Mutations in a minibinder designed against dihydrofolate reductase

A loop proline, followed directly by an aspartate and a glycine, marks the site studied here on dihydrofolate reductase from Rhodospirillaceae. The site also includes a loop leucine and several arginines. The binder is a three-helix protein of 94 residues. All structures and effects on binding described here are computed, and none is measured.

Target sequence: MVASVRLYVAVSLDGFIASPDGGVDWLAPFEDQNLGYASFFEEVGLLIMGRATYDQTASLGPWPYGDKPCRVISRRPLTGALPPGVRRWEDDIPSLITRARDHDDGDTWVVGGARTIALFLHHGCVDQIDMFVIPVWLGLGRPLFPDVPSRLSPSLARVRQHGGGVAQLTYRMRQPFDVRSDLD

Starting binder sequence: GGDDEDYYDVQDALDDAYDAALDGEGTREELIEEIERILENMVNQMLKRFEAIKDQLSPEQQEEFLEMIEKAIASQIKHAENILEDFEAAKAEQ

This is the structural model for those sequences.
């Protein structure tokens, strides 16, 4: 079986996933919105994140992902007591891309940041994107898609309106072989 | 170009500097110099962005933007300190 690789990300109206310091305090007014996270997380069997995302998550309090396997892309060691499922990814990037699909224990969530998301997009290793557009202008921040492959044409699968002015956009990514049939 | 992506990747640039110093057998002093260059560029780019849009901002919005810059600087200085500590630890293991 091949795992589905998913993005599940909040983005400001002007296209940022974090403040310049990596913080997400701008999401606080929207925390009471039920965005389907519990159901999504139940489907996830593997988390992958960059070092900045790990550092930010670890700094915010108790680890929010339980003991699910989590691989952190970093050449610098992770310090302190690690959550039970967290390990630094010590092999090369092509092996991580393979690992993201080569398991049968639920889906793979590429948590962030933008560089890690771009890495998976460039390898054709994202199957579905759930993007939650938050009605906030940040003005400056870390963009969601700063460096993405050209010629990707995701299909819009769903649009949902949530409370607080939040819009959820669900896109299904095209397989490499399917790109030619769409470009006819 | 006013819409330059460079200012949003500061922690990634710091991590790249760490990697390059380890791969090139760089000194601590060389890593510090690169870190300082990265942080200075971050500040210059953030101030350049502020100057470009400040006439469109209320005084309250201007203050909020400057506070965001201050917080970003403090955060990246903290990351830089962690990178230097990790570099020393990595060199001690060689």
């Amino acid at each position: 079986m091949v795992a589905s690789v998913r993005l599940y990300v909040a983005v400001s109206l002007d296209g940022f996933i974090a403040s310049p310091d990596g913080g997400v305090d701008w999401l606080a007014p929207f925390e009471d919105q039920n965005l389907g996270y519990a159901s999504f997380f139940e489907e996830v069997g593997l988390l992958i994140m960059g070092r900045a995302t790990y550092d930010q998550t670890a700094s915010l309090g108790p680890w929010p992902y339980g003991d699910k396997p989590c691989r952190v892309i970093s050449r610098r060691p992770l310090t302190g007591a690690l959550p039970p499922g967290v390990r630094r990814w010590e092999d090369d990037i092509p092996s991580l891309i393979t690992r993201a699909r080569d398991h049968d224990d639920g889906d793979t969530w590429v948590v962030g940041g933008a560089r890690t998301i771009a890495l998976f997009l460039h390898h054709g290793c994202v199957d579905q994107i759930d993007m939650f557009v938050i009605p906030v202008w940040l003005g400056l921040g870390r963009p969601l898609f700063p460096d993405v492959p050209s010629r990707l044409s995701p299909s819009l699968a769903r649009v949902r309106q949530h409370g607080g002015g939040v819009a959820q956009l669900t896109y299904r990514m095209r397989q490499p072989f399917d790109v030619r049939s769409d470009l006819d | 170009g006013g819409d330059d992506e460079d200012y949003y990747d500061v922690q990634d640039a710091l991590d790249d500097a760490y990697d390059a110093a380890l791969d090139g057998e760089g000194t601590r002093e060389e890593l510090i110099e690169e870190i300082e260059r990265i942080l200075e560029n971050m500040v210059n780019q953030m101030l350049k962005r502020f100057e470009a849009i400040k006439d469109q901002l209320s005084p309250e919005q201007q203050e909020e933007f400057l506070e965001m810059i201050e917080k970003a600087i403090a955060s990246q200085i903290k990351h830089a300190e962690n990178i230097l500590e990790d570099f020393e630890a990595a060199k001690a293991e060689q």

In the starting model, acidic residues of binder helix 1 pair with target arginines: D12 and D16 with R115, D15 with R76, and D19 and D23 with R75. Binder M46, F65, M68 and A72, from helices 2 and 3, cover target P20 and L140. Each step mutates the reference, meaning the best design so far, and is compared with it. The starting design is the first reference.

A20K/A72R sharply reduces predicted binding. In the reference, binder A20 in helix 1 has no lasting contact with the target, while A72 in helix 3 rests against target P20. The variant cannot be placed with confidence. A long, charged arginine may fit poorly where a methyl group meets the proline ring, although the two mutations are not separated.

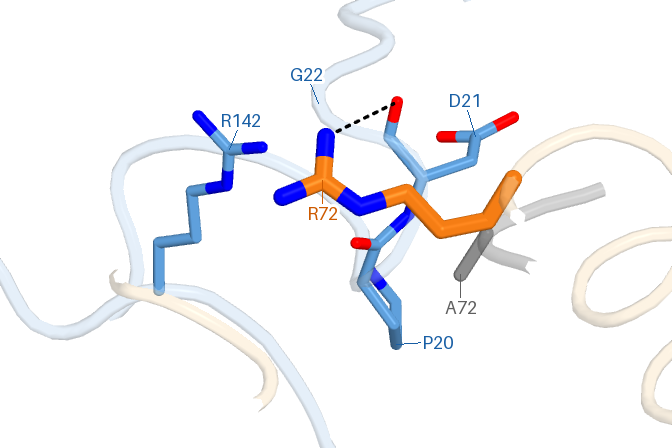
A72R near target P20, D21, G22 and R142, with the old side chain in gray, the new one in orange and target residues in blue. Here and below, any dashes link polar atoms that lie close in one sampled model; only those that persist from model to model count as bonds in the text.

Y8M/D16E underperforms in silico. Binder Y8, in the loop before helix 1, lies against target P143 and P146, whereas methionine only grazes P146. E16 keeps the salt bridge to target R115, but binder D12 loses its own. Either the missing ring or the rearrangement around the arginine could account for the decline.

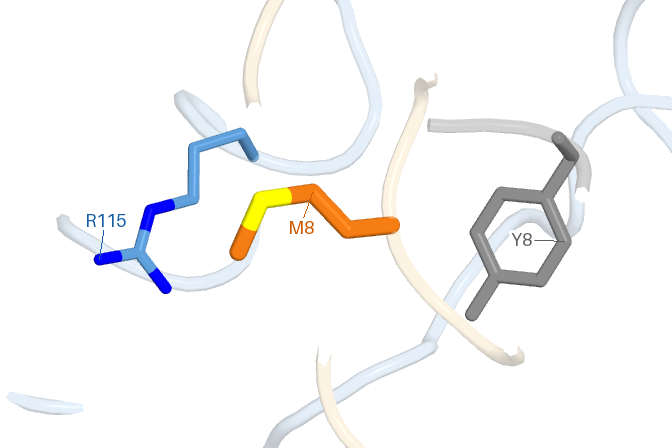
Y8M and target R115, with the old binder superposed on the new pose.

With D23N/M46Q, predicted affinity falls steeply. No reliable pose is obtained. Asparagine removes the charge that pairs binder D23 with target R75, and glutamine puts a polar amide where M46, in helix 2, covers target P20 and L140. Both are plausible costs, and their shares are unknown.

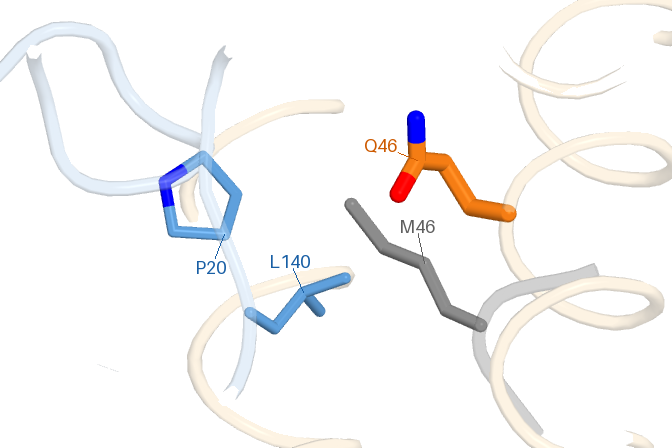
M46Q beside target P20 and L140.

S75A leaves predicted binding essentially unchanged. Binder S75 in helix 3 sits against target D21 and hydrogen-bonds to its backbone. Alanine gives up that bond and retains only a faint contact, so the hydroxyl appears to contribute little overall. The reference keeps its serine.

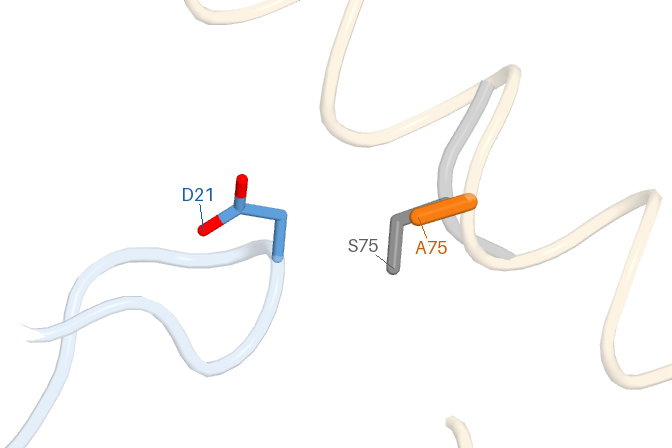
S75A beside target D21.

Y7N/A72D is predicted to weaken binding greatly. Binder Y7 has no consistent target contact at this stage, and the variant's placement is uncertain. Aspartate at binder position 72 would press a charge against target P20, near the acidic D21. This is a likely penalty, though a contribution from Y7N cannot be excluded.

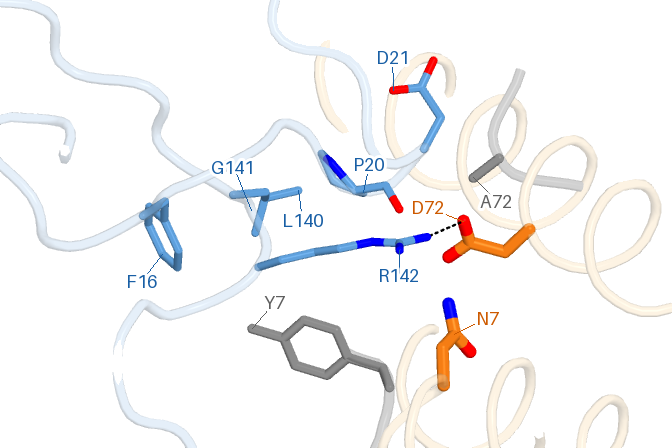
A72D and Y7N, shown with target residues including P20, D21, L140 and R142.

D12Y/K71Y underperforms by a wide margin in silico. It yields no dependable model of the complex. Tyrosine cannot replace the salt bridge from binder D12 to target R115, and K71Y introduces a bulky ring at a helix 3 position that only brushes target D21.

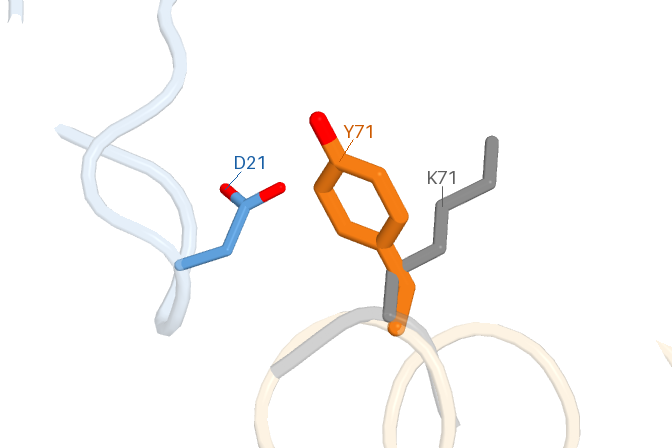
K71Y near target D21, with the variant superposed on the earlier design's pose.

For D12Y alone, predicted affinity decreases. The pose is again uncertain. This isolates a cost at binder position 12, probably from losing the carboxylate that faces target R115 or from crowding by the ring. The decline is smaller than in the preceding step, suggesting that K71Y adds a penalty in that pair.

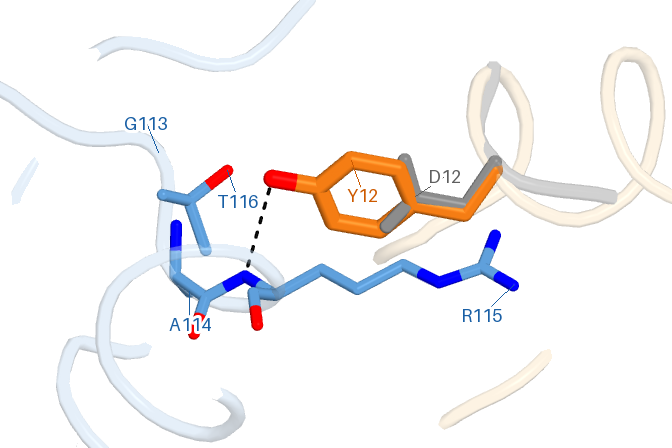
D12Y beside target G113, A114, R115 and T116.

Predicted binding is greatly reduced by D12Q/M46V. The modelling does not settle on a trustworthy pose. Glutamine can hydrogen-bond but lacks the charge of binder D12, while the short, branched valine may not reach target P20 and L140 as methionine does. The result fits a need for both original residues without apportioning the loss.

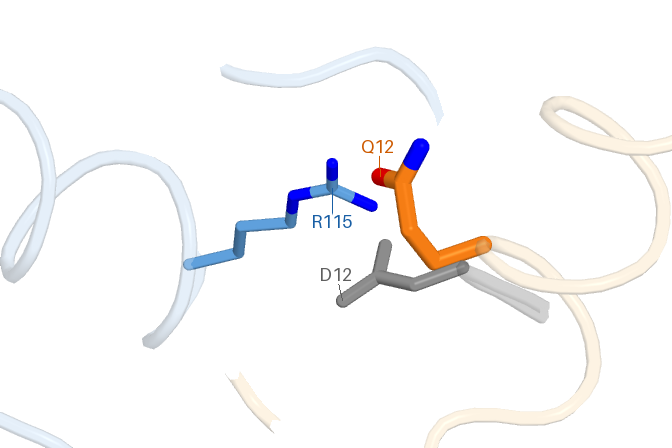
D12Q beside target R115.

D23W/A72N causes a large drop in predicted affinity. The binder's position on the target is left unresolved. Tryptophan removes the acid facing target R75, and asparagine adds size and polarity against target P20. Arginine, aspartate and asparagine at binder position 72 all accompany large losses, which suggests a tight nonpolar space, although each comes with another mutation.

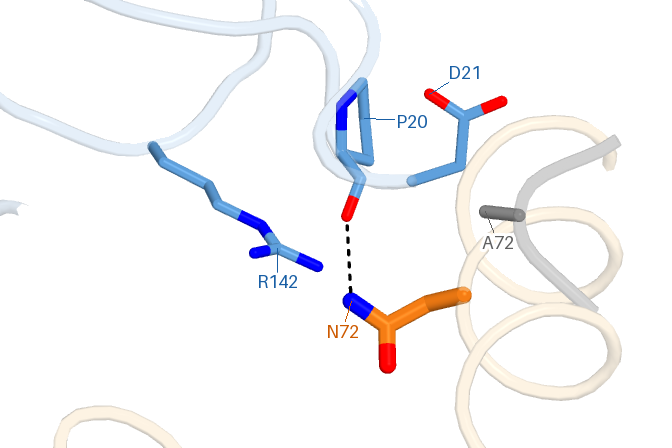
A72N near target P20, D21 and R142.

Y18M/Q76H is predicted to weaken binding. Methionine at binder position 18, in helix 1, still lies against target R76, as tyrosine does. In helix 3, histidine turns the glancing contacts of binder Q76 with target P20 and R142 into a hydrogen bond to R142. However, binder I83 loses contact with target R76. Poorer enclosure of that arginine may outweigh the new bond.

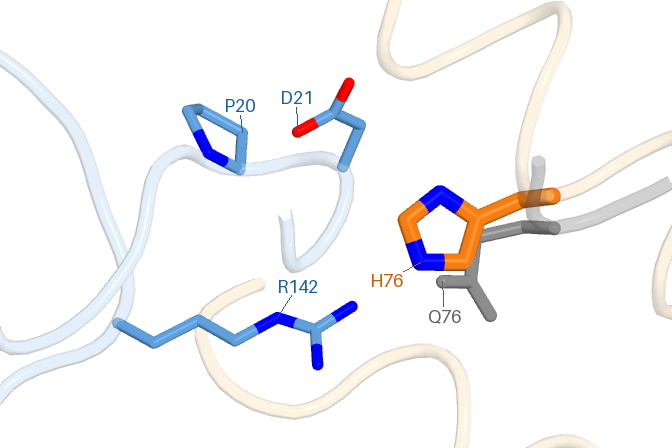
Q76H near target P20, D21 and R142.

K71M/Q76Y performs about as well as the reference in silico. Binder M71, like the lysine, scarcely reaches target D21. Binder Y76 settles against target P20 and hydrogen-bonds to its backbone. These added contacts bring no evident gain, and the starting design remains the reference.

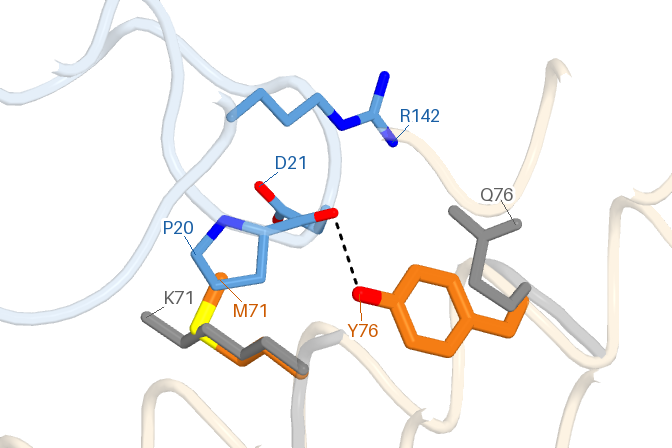
Q76Y and K71M near target P20, D21 and R142.

With Y8F/D15E, predicted binding is improved. Lacking the hydroxyl, the ring at binder position 8 leaves target P143 and P146 for the hydrophobic L140. The longer E15 keeps the salt bridge to target R76 and also lies along target R51, although it approaches the like charge of target D55. Extra nonpolar contact from either mutation may explain the gain. Both are carried forward in the new reference.

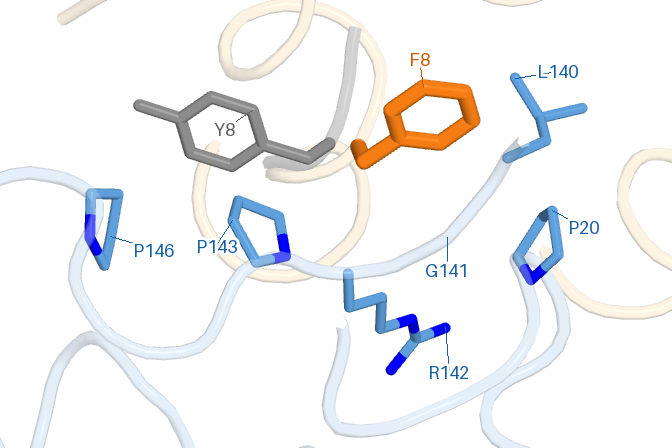
Y8F among target residues including P20, L140, R142, P143 and P146.

Q11F is predicted to strengthen binding. In the current reference, binder Q11 in helix 1 touches target A52 and hydrogen-bonds to target D55. Phenylalanine forgoes that bond and rests against both A52 and R51. Binder E15 no longer contacts R51 or sits close to D55, and binder R49 loses contact with target L140. The gain belongs to this single mutation and probably reflects the larger nonpolar surface, perhaps helped by less repulsion between the acids. This variant becomes the reference.

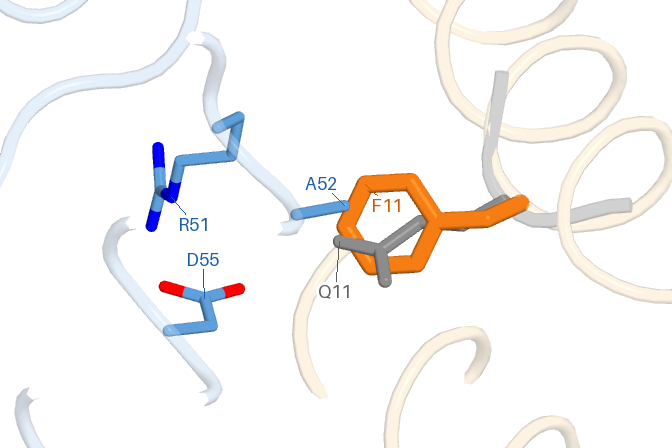
Q11F beside target R51, A52 and D55.

R49K/H79N outperforms the reference in silico. Binder R49 in helix 2 has no persistent target contact by now, and lysine only skims target G139 and L140. In helix 3, binder N79 is as marginal to target R76 as the histidine is. The clearer changes lie elsewhere: binder D9 forms a salt bridge with target R142, and F11 shifts from target R51 toward D21 and G22. The mutated residues' own contacts do not explain the gain, which may be indirect. Both mutations enter the reference.

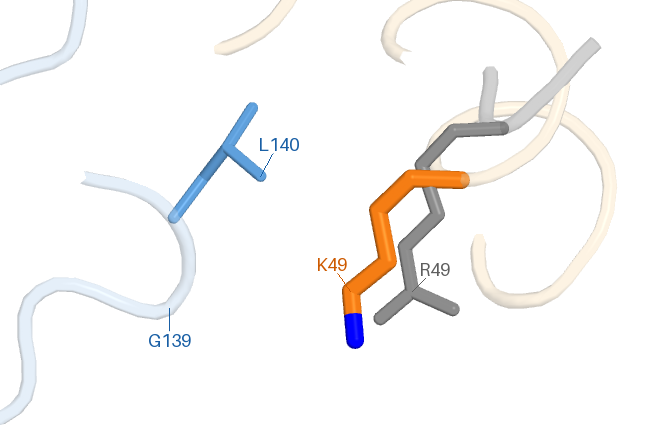
R49K near target G139 and L140.

S75A/Q76H makes no appreciable difference to predicted affinity. Binder A75 stays against target D21 without the serine's backbone hydrogen bond, while H76 forms one to the backbone of target P20, which glutamine hardly reaches. Binder D19 regains a salt bridge to target R75, and binder D86 loses contact with target P77. These exchanges may roughly cancel, and the reference is retained.

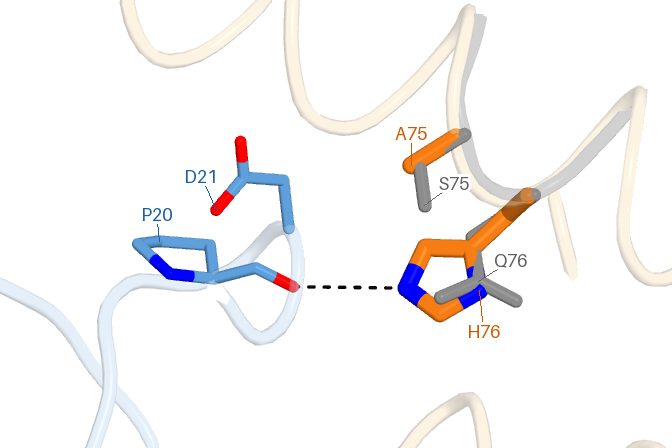
S75A and Q76H beside target P20 and D21.

The best design overall carries Y8F/Q11F/D15E/R49K/H79N. It far outperforms the starting design in silico, and its interface is modelled with confidence.

Final binder sequence: GGDDEDYFDVFDALEDAYDAALDGEGTREELIEEIERILENMVNQMLKKFEAIKDQLSPEQQEEFLEMIEKAIASQIKNAENILEDFEAAKAEQ

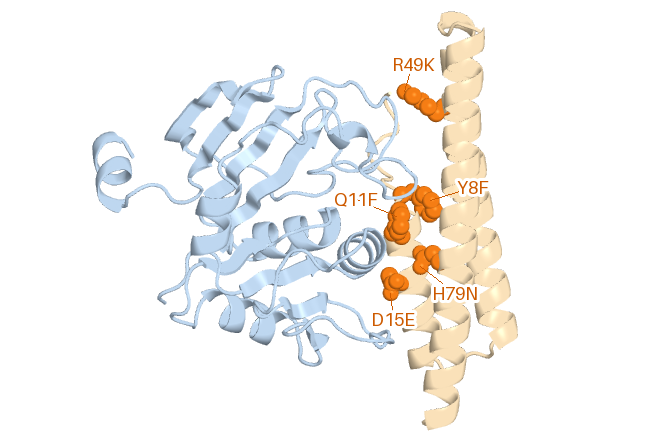
The final complex, with the target in pale blue, the binder in pale orange and side chains that differ from the start as orange spheres.

The predictions favor a binder that meets this target's arginines with acids. In the final model, binder D12 and D16 pair with target R115, E15 and D86 with R76, D23 with R75, and D9 with R142. Binder Y18 and I83 also flank target R76. The case for keeping an acid is clearest at position 12, where a single mutation lowers predicted affinity. Support at position 23 comes only from paired mutations.

The predictions also favor nonpolar cover for target P20 and L140, supplied by binder M46, F65, M68 and the small A72. Phenylalanine at binder position 11 is the one individually demonstrated gain in predicted binding, and it ends up among target D21, G22, A52 and R142. Binder Y7 takes over the contact with target P143 and P146. F8 and E15 are supported only as a pair, as are K49 and N79. Binder position 75 accepts serine or alanine, and variants with added hydrogen bonds from position 76 show no net benefit. The changes to avoid, on these predictions, are removing the acids at binder positions 12 and 23, shortening M46 or making it polar, and placing a larger polar or charged residue at position 72 against the target's proline.